Researcher: The target is the Imm33-like domain-containing protein from Agrobacterium vitis.

Target sequence: MELLEDGRFCLGVSKAVRVLEEQISLCKKFDANLSPPSFEQLAVISDGLWEGDAVKGVRYPSPPHMSGWWLITDRYDGNTKSLKTVHIRHVTYQRPEITKYISLPFGFRFSSQDDEVWFDEKVALDR

Starting minibinder: QSEEEEVEEDLEEFRKWLINEKGFSEKKADEIANEFRKIYKKGKDEPKYDMASIYYDKLLKILLN

In silico complex, binder last:
């Protein structure tokens, strides 16, 4: 799935199963419904994401074309004009290690550096 | 090793997983693996075919149902 790059699909099915099992396990751990975004949905990202920096994720309630994910690194300058949107398929390809978090429902946060997940009521209510 | 050989090896691993971990019969596991093989072939030949979304939806059904 997210492992299909440059038309090379063949390396994806078993890895996709493992990632999906991690997503299911993580959602079960937090008694959360599995809420997978589509690969065509957009995520908001900051500088540093493609450079491999540690990621802090937040999932806001959002319109159907957005996944709700904001994927922020310490390079974020606090100015929302510096943020970009990308399709989820690029995130899962370039940062496979955070893919286990992206099926957490609206309201969830994660820290890739600390491997921490938590629910934030204020995020879940944000319109 | 060719791309087609890698795909067949991956599909064989997937088929075994369906049997050993998810408890499908050999017949049903073969049918499921063949469905995924067909999706691969279509995605290879049709650049706009959203293979990843179709794979994900089918895997979800297998893992949750």
């Amino acid at each position: 799935m997210e492992l299909l790059e440059d038309g090379r699909f063949c390396l994806g099915v078993s890895k996709a199963v493992r990632v999906l099992e991690e997503q299911i396990s993580l959602c079960k751990k937090f008694d959360a419904n599995l809420s997978p975004p589509s690969f065509e949905q957009l995520a908001v990202i900051s500088d540093g994401l493609w450079e491999g920096d540690a990621v802090k994720g937040v999932r806001y309630p959002s319109p159907p074309h957005m996944s709700g994910w904001w994927l922020i690194t310490d390079r974020y300058d606090g100015n929302t004009k510096s943020l970009k949107t990308v399709h989820i398929r690029h995130v899962t390809y370039q940062r496979p290690e955070i893919t286990k978090y992206i099926s957490l429902p609206f309201g969830f946060r994660f820290s890739s550096q600390d491997d921490e997940v938590w629910f934030d009521e204020k995020v879940a209510l944000d319109r | 090793q060719s791309e087609e050989e890698e795909v067949e090896e991956d599909l064989e691993e997937f088929r075994k997983w369906l049997i050993n971990e998810k408890g499908f019969s050999e017949k049903k596991a073969d049918e499921i693996a063949n469905e995924f093989r067909k999706i691969y072939k279509k995605g290879k030949d049709e650049p706009k075919y959203d293979m990843a979304s179709i794979y994900y939806d089918k895997l979800l059904k297998i893992l949750l149902n």

Modeller: Every structure and binding effect here is computed, not measured.

Researcher: Is Y56L worth making? Binder Tyr56 touches target Leu20 and Pro36 and hydrogen-bonds to Gln23 and Ser103.

Modeller: Not for binding; little change is predicted, so the starting design stays. Leucine loses the hydrogen bonds but meets target Leu20 and Phe39, which may compensate.

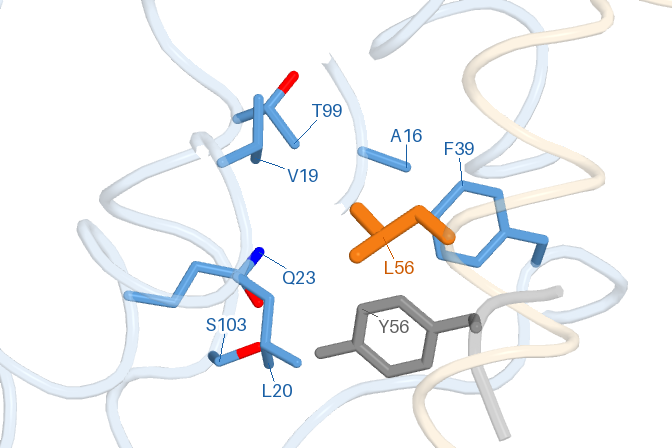
Y56L near target Leu20, Gln23 and Phe39, with the old side chain gray, the new orange and the target blue. Here and below, any dashes link polar atoms that lie close in one sampled model; the text counts only contacts that most of the models share.

Researcher: Does A52K+Y55F leave binding unchanged? In the binder's third helix, Ala52 touches target Phe39, and Tyr55 touches Val13.

Modeller: Yes, roughly, in the prediction, so neither is kept. The binder shifts, with Lys52 reaching target Phe9 and Phe39 while Phe55 loses steady contact, perhaps an even trade.

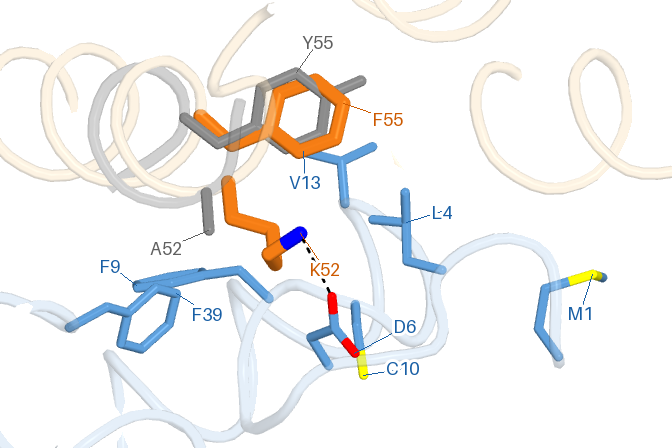
A52K+Y55F near target Phe9, Val13 and Phe39.

Researcher: Is the interaction reinforced by W17Y+M51L? Binder Trp17 rests on target Val17, and Met51 on Phe9.

Modeller: Yes, predicted binding improves, and both edits carry forward. Tyr17 keeps that contact and hydrogen-bonds to target Glu21, which also pairs with binder Lys22. Leu51 meets target Leu11. The added polar bonds may help, but neither edit is isolated.

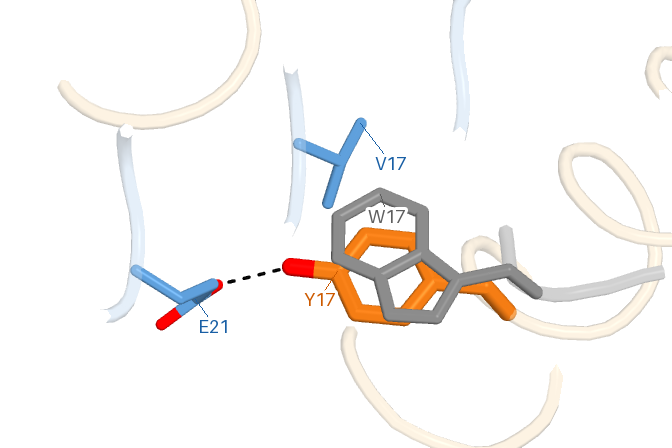
W17Y beside target Val17 and Glu21.

Researcher: Is K22E+K48R a gain, a loss or neutral? Binder Lys22 has that salt bridge, and loop residue Lys48 grazes target Phe9.

Modeller: A large predicted loss, with no reliable placement of the binder. Glu22 would probably repel target Glu21, though Arg48 could contribute.

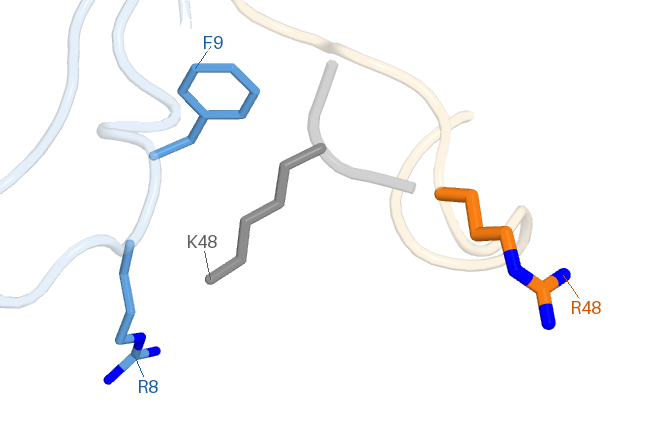
K48R, laid onto the earlier pose, near target Arg8 and Phe9.

Researcher: Does E3D+L59F enhance binding? Binder Glu3 has no steady partner, and Leu59 sits against target Ala16 and Val17.

Modeller: No, predicted binding falls. Asp3 pairs with target Arg8 and Phe59 adds Val13 and Leu20, but the binder shifts, and its Leu51 and Tyr55 leave target Leu11. The ring may be too bulky.

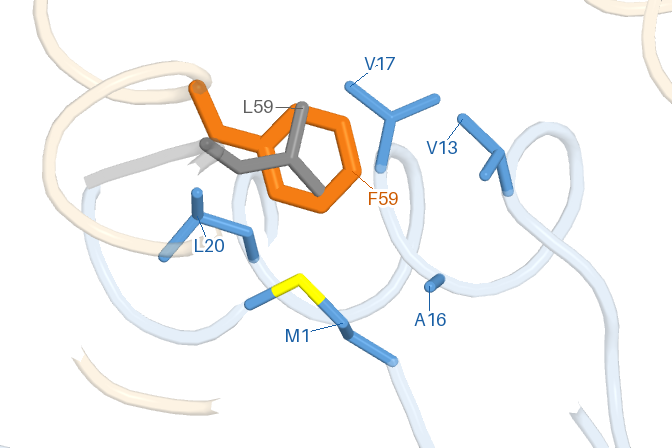
L59F among target Val13, Ala16, Val17 and Leu20.

Researcher: How does D10L rank against the best design so far? Binder Asp10, in the first helix, hydrogen-bonds to target Ser14 and the backbone of Val13 and Ser14.

Modeller: Far below in predicted binding, without a dependable pose. Aspartate probably caps the exposed backbone amides where a target helix begins, which leucine cannot do.

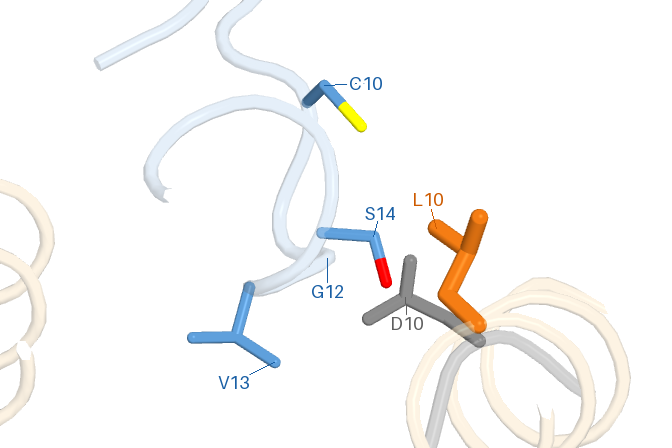
D10L, laid onto the earlier pose, beside target Gly12, Val13 and Ser14.

Researcher: Is F14S worth trying? Binder Phe14 covers target Val13 and Val17.

Modeller: Probably not; predicted binding drops sharply, and no convincing complex emerges. Small, polar serine likely leaves those hydrophobic valines uncovered.

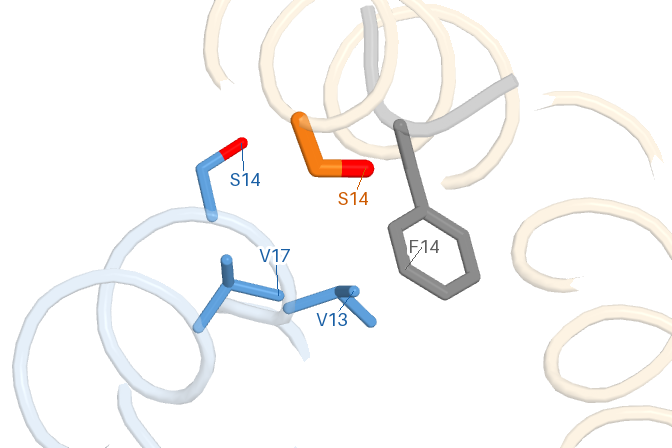
F14S near target Val13, Ser14 and Val17.

Researcher: Does K48A+L64I leave binding unchanged? Binder Lys48 brushes target Phe9, and Leu64 now only skims Ile24 and Leu34.

Modeller: No, predicted binding rises, and both are kept. Ala48 has no steady partner, Ile64 settles against target Leu34, and binder Asp57 reaches Phe39. Isoleucine may fit better, but credit cannot be divided.

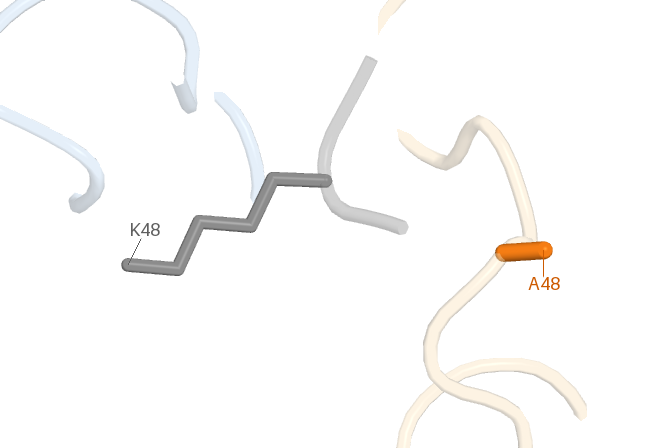
K48A, with the old binder laid onto the new pose and no target residue close enough to draw.

Researcher: Is the interaction reinforced by A52F? Binder Ala52 currently makes no lasting contact.

Modeller: Yes, a gain is predicted, and Phe52 joins the best design so far. Its ring lies against target Lys15, Ala16, Val19 and Phe39, apparently filling a largely hydrophobic space that alanine leaves open.

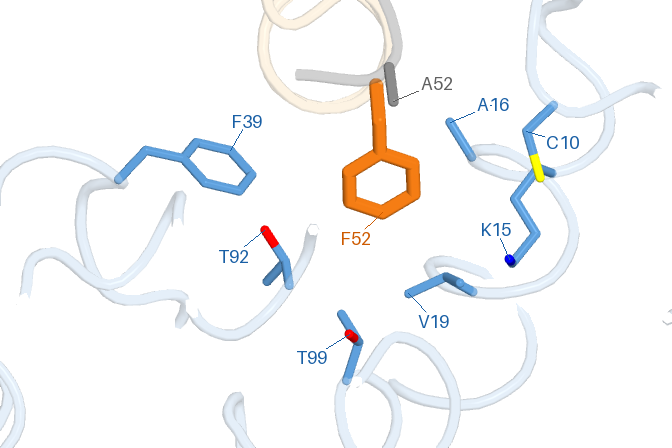
A52F among target Lys15, Ala16, Val19 and Phe39.

Researcher: How would you label E9W+Y56V? Binder Glu9 has no regular partner. Tyr56 touches target Leu20, Gln23 and Phe39, hydrogen-bonding to Gln23 and Ser103.

Modeller: A large predicted loss. Neither new residue holds a contact, and binder Asp57 leaves target Phe39. Valine is probably too short to replace tyrosine, though Trp9 may share responsibility.

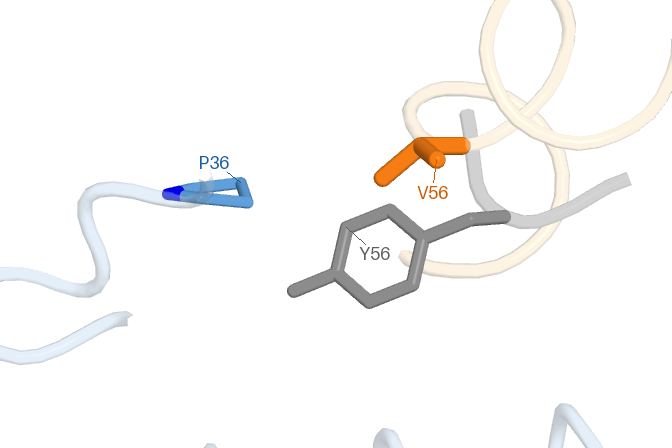
Y56V near target Pro36, with the old binder laid onto the new pose.

Researcher: Does F52L+Y55V enhance binding? Binder Phe52 occupies the space by target Val19 and Phe39. Tyr55 lies along target Leu11, Gly12 and Val13, hydrogen-bonding to Leu11's backbone.

Modeller: No, predicted binding is much weaker. Leu52 meets target Tyr93 instead, Val55 retains only Val13, and binder Tyr56 loses its bond to Ser103. Removing both rings likely unseats the third helix.

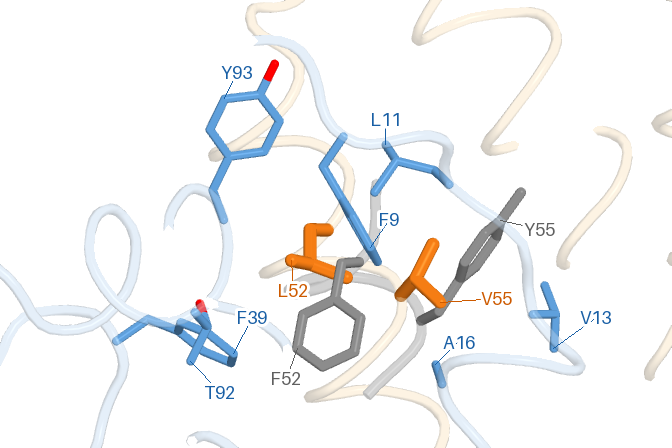
F52L+Y55V near target Leu11, Val13, Phe39 and Tyr93.

Researcher: Where does E3L+Y56L rank? Binder Glu3 now touches target Leu11, and Tyr56 still bonds to Gln23 and Ser103.

Modeller: Far below the best design so far in predicted binding. Leu3 keeps its contact, Leu56 loses the hydrogen bonds, and binder Phe52 leaves target Phe39. Y56L was tolerated earlier, so either tyrosine matters more alongside the adopted edits or Leu3 is costly.

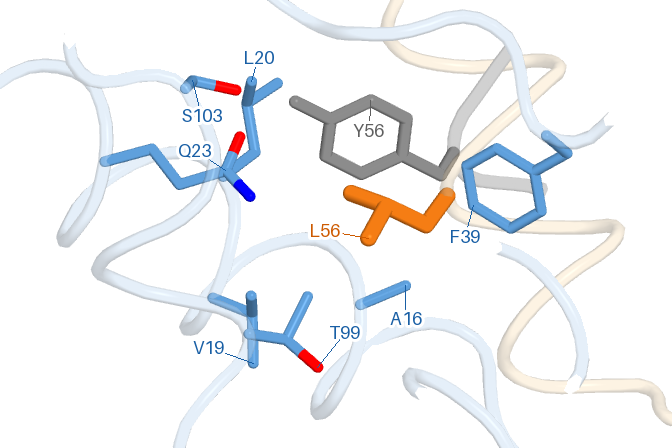
Y56L near target Leu20, Gln23, Phe39 and Ser103.

Researcher: Is D10L worthwhile now that the binder has Phe52? Asp10 still touches target Gly12 and bonds to Val13 and Ser14.

Modeller: Probably not; binding is predicted to fall. A pose survives, but Leu10 merely grazes target Cys10, Leu11 and Ser14, and binder Tyr55 loses its backbone bond. The missing helix cap is again the likely cause.

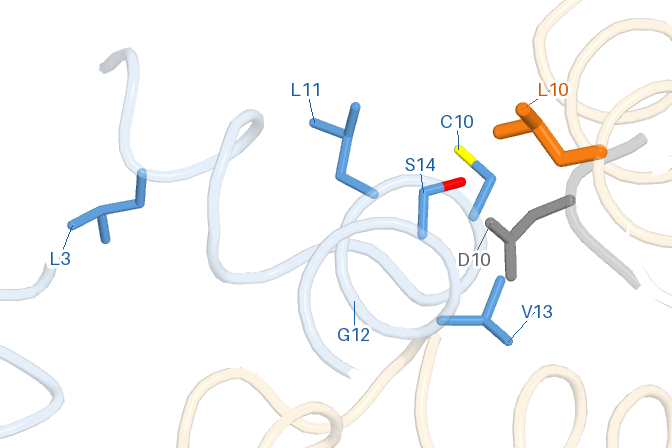
D10L near target Cys10, Leu11, Val13 and Ser14.

Researcher: Does E6L+D50E leave binding unchanged? Binder Glu6 lightly touches target Met1, as loop residue Asp50 does Arg89.

Modeller: Yes, about the same is predicted, and neither is adopted. Leu6 finds target Leu3, while Glu50 still skims Arg89. Both positions seem peripheral.

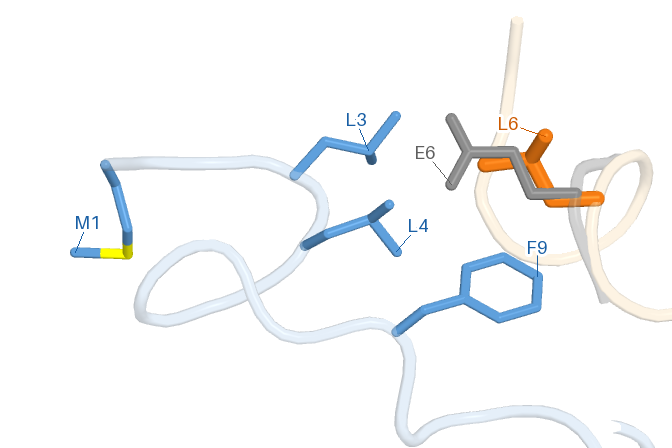
E6L near target Met1, Leu3 and Leu4.

Researcher: Is the interaction reinforced by Q1R+F52I? Binder Gln1 grazes target Met1, and Phe52 contacts Lys15, Ala16, Val19 and Phe39.

Modeller: No, the prediction has it undermined. Arg1 finds no steady partner, and Ile52 keeps only target Lys15. Isoleucine probably lacks the ring's reach, although the edits are not separated.

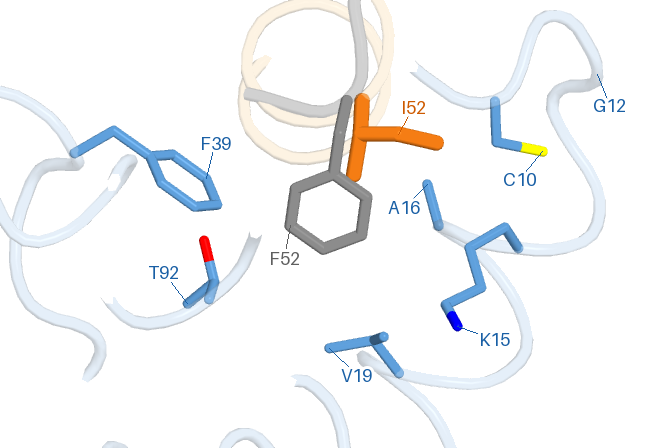
F52I near target Lys15, Ala16, Val19 and Phe39.

Researcher: Is L59F+L60R a gain, a loss or neutral? Binder Leu59 touches target Val13, Ala16 and Val17, and Leu60 touches Leu20 and Pro36.

Modeller: A large predicted loss. Phe59 meets target Val17 and Leu20, and Arg60 keeps leucine's partners, but binder Tyr55 loses its backbone bond and Ile64 leaves target Leu34. Extra bulk and a charge on a hydrophobic patch may both hurt.

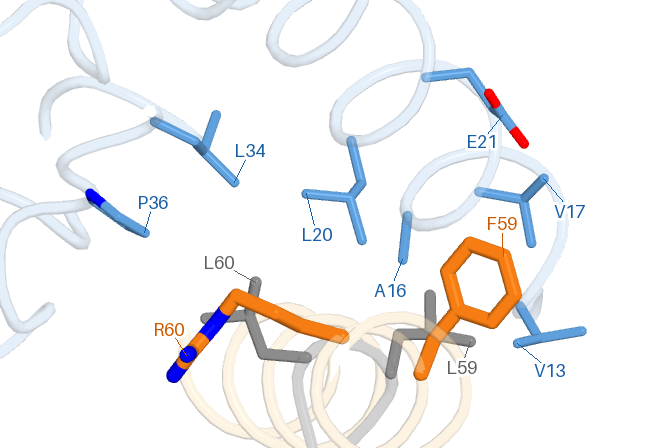
L59F+L60R near target Val17, Leu20, Leu34 and Pro36.

Researcher: Which design is best overall?

Modeller: The one carrying W17Y+K48A+M51L+A52F+L64I. It is predicted to bind far better than the start, with a confidently modelled interface.

Final sequence: QSEEEEVEEDLEEFRKYLINEKGFSEKKADEIANEFRKIYKKGKDEPAYDLFSIYYDKLLKILIN

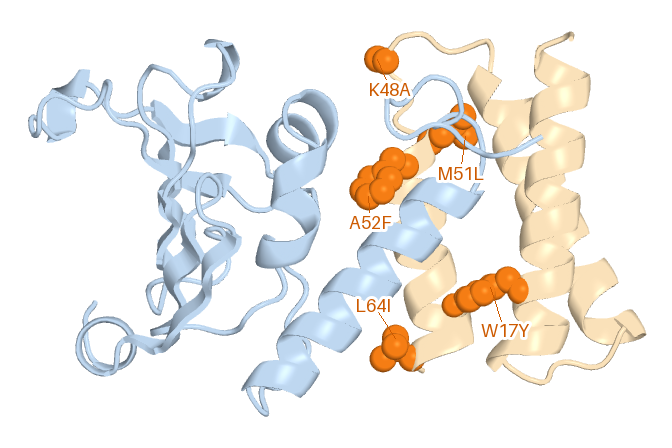
The final complex, target pale blue and binder pale orange, with changed side chains as orange spheres.

Researcher: What does this target want from a binder?

Modeller: The predictions favor hydrophobic cover for the target helix running from Val13 to Ile24, anchored by polar bonds. On the binder's first helix, that means Asp10 capping the target helix and Phe14 covering its valines, with Tyr17 and Lys22 facing target Glu21.

On the binder's third helix, they favor aromatic Phe52 beside target Val19 and Phe39, and tyrosines at 55 and 56 bonding to target Leu11, Gln23 and Ser103. Aliphatic side chains at binder positions 51, 59, 60 and 64 complete the hydrophobic face.

They disfavor a hydrophobic residue at binder position 10 and a small polar one at 14. From paired edits, and so less certainly, they also argue against an acid at 22, a ring at 59, a charge at 60, and replacing the rings at 52, 55 and 56 with smaller side chains.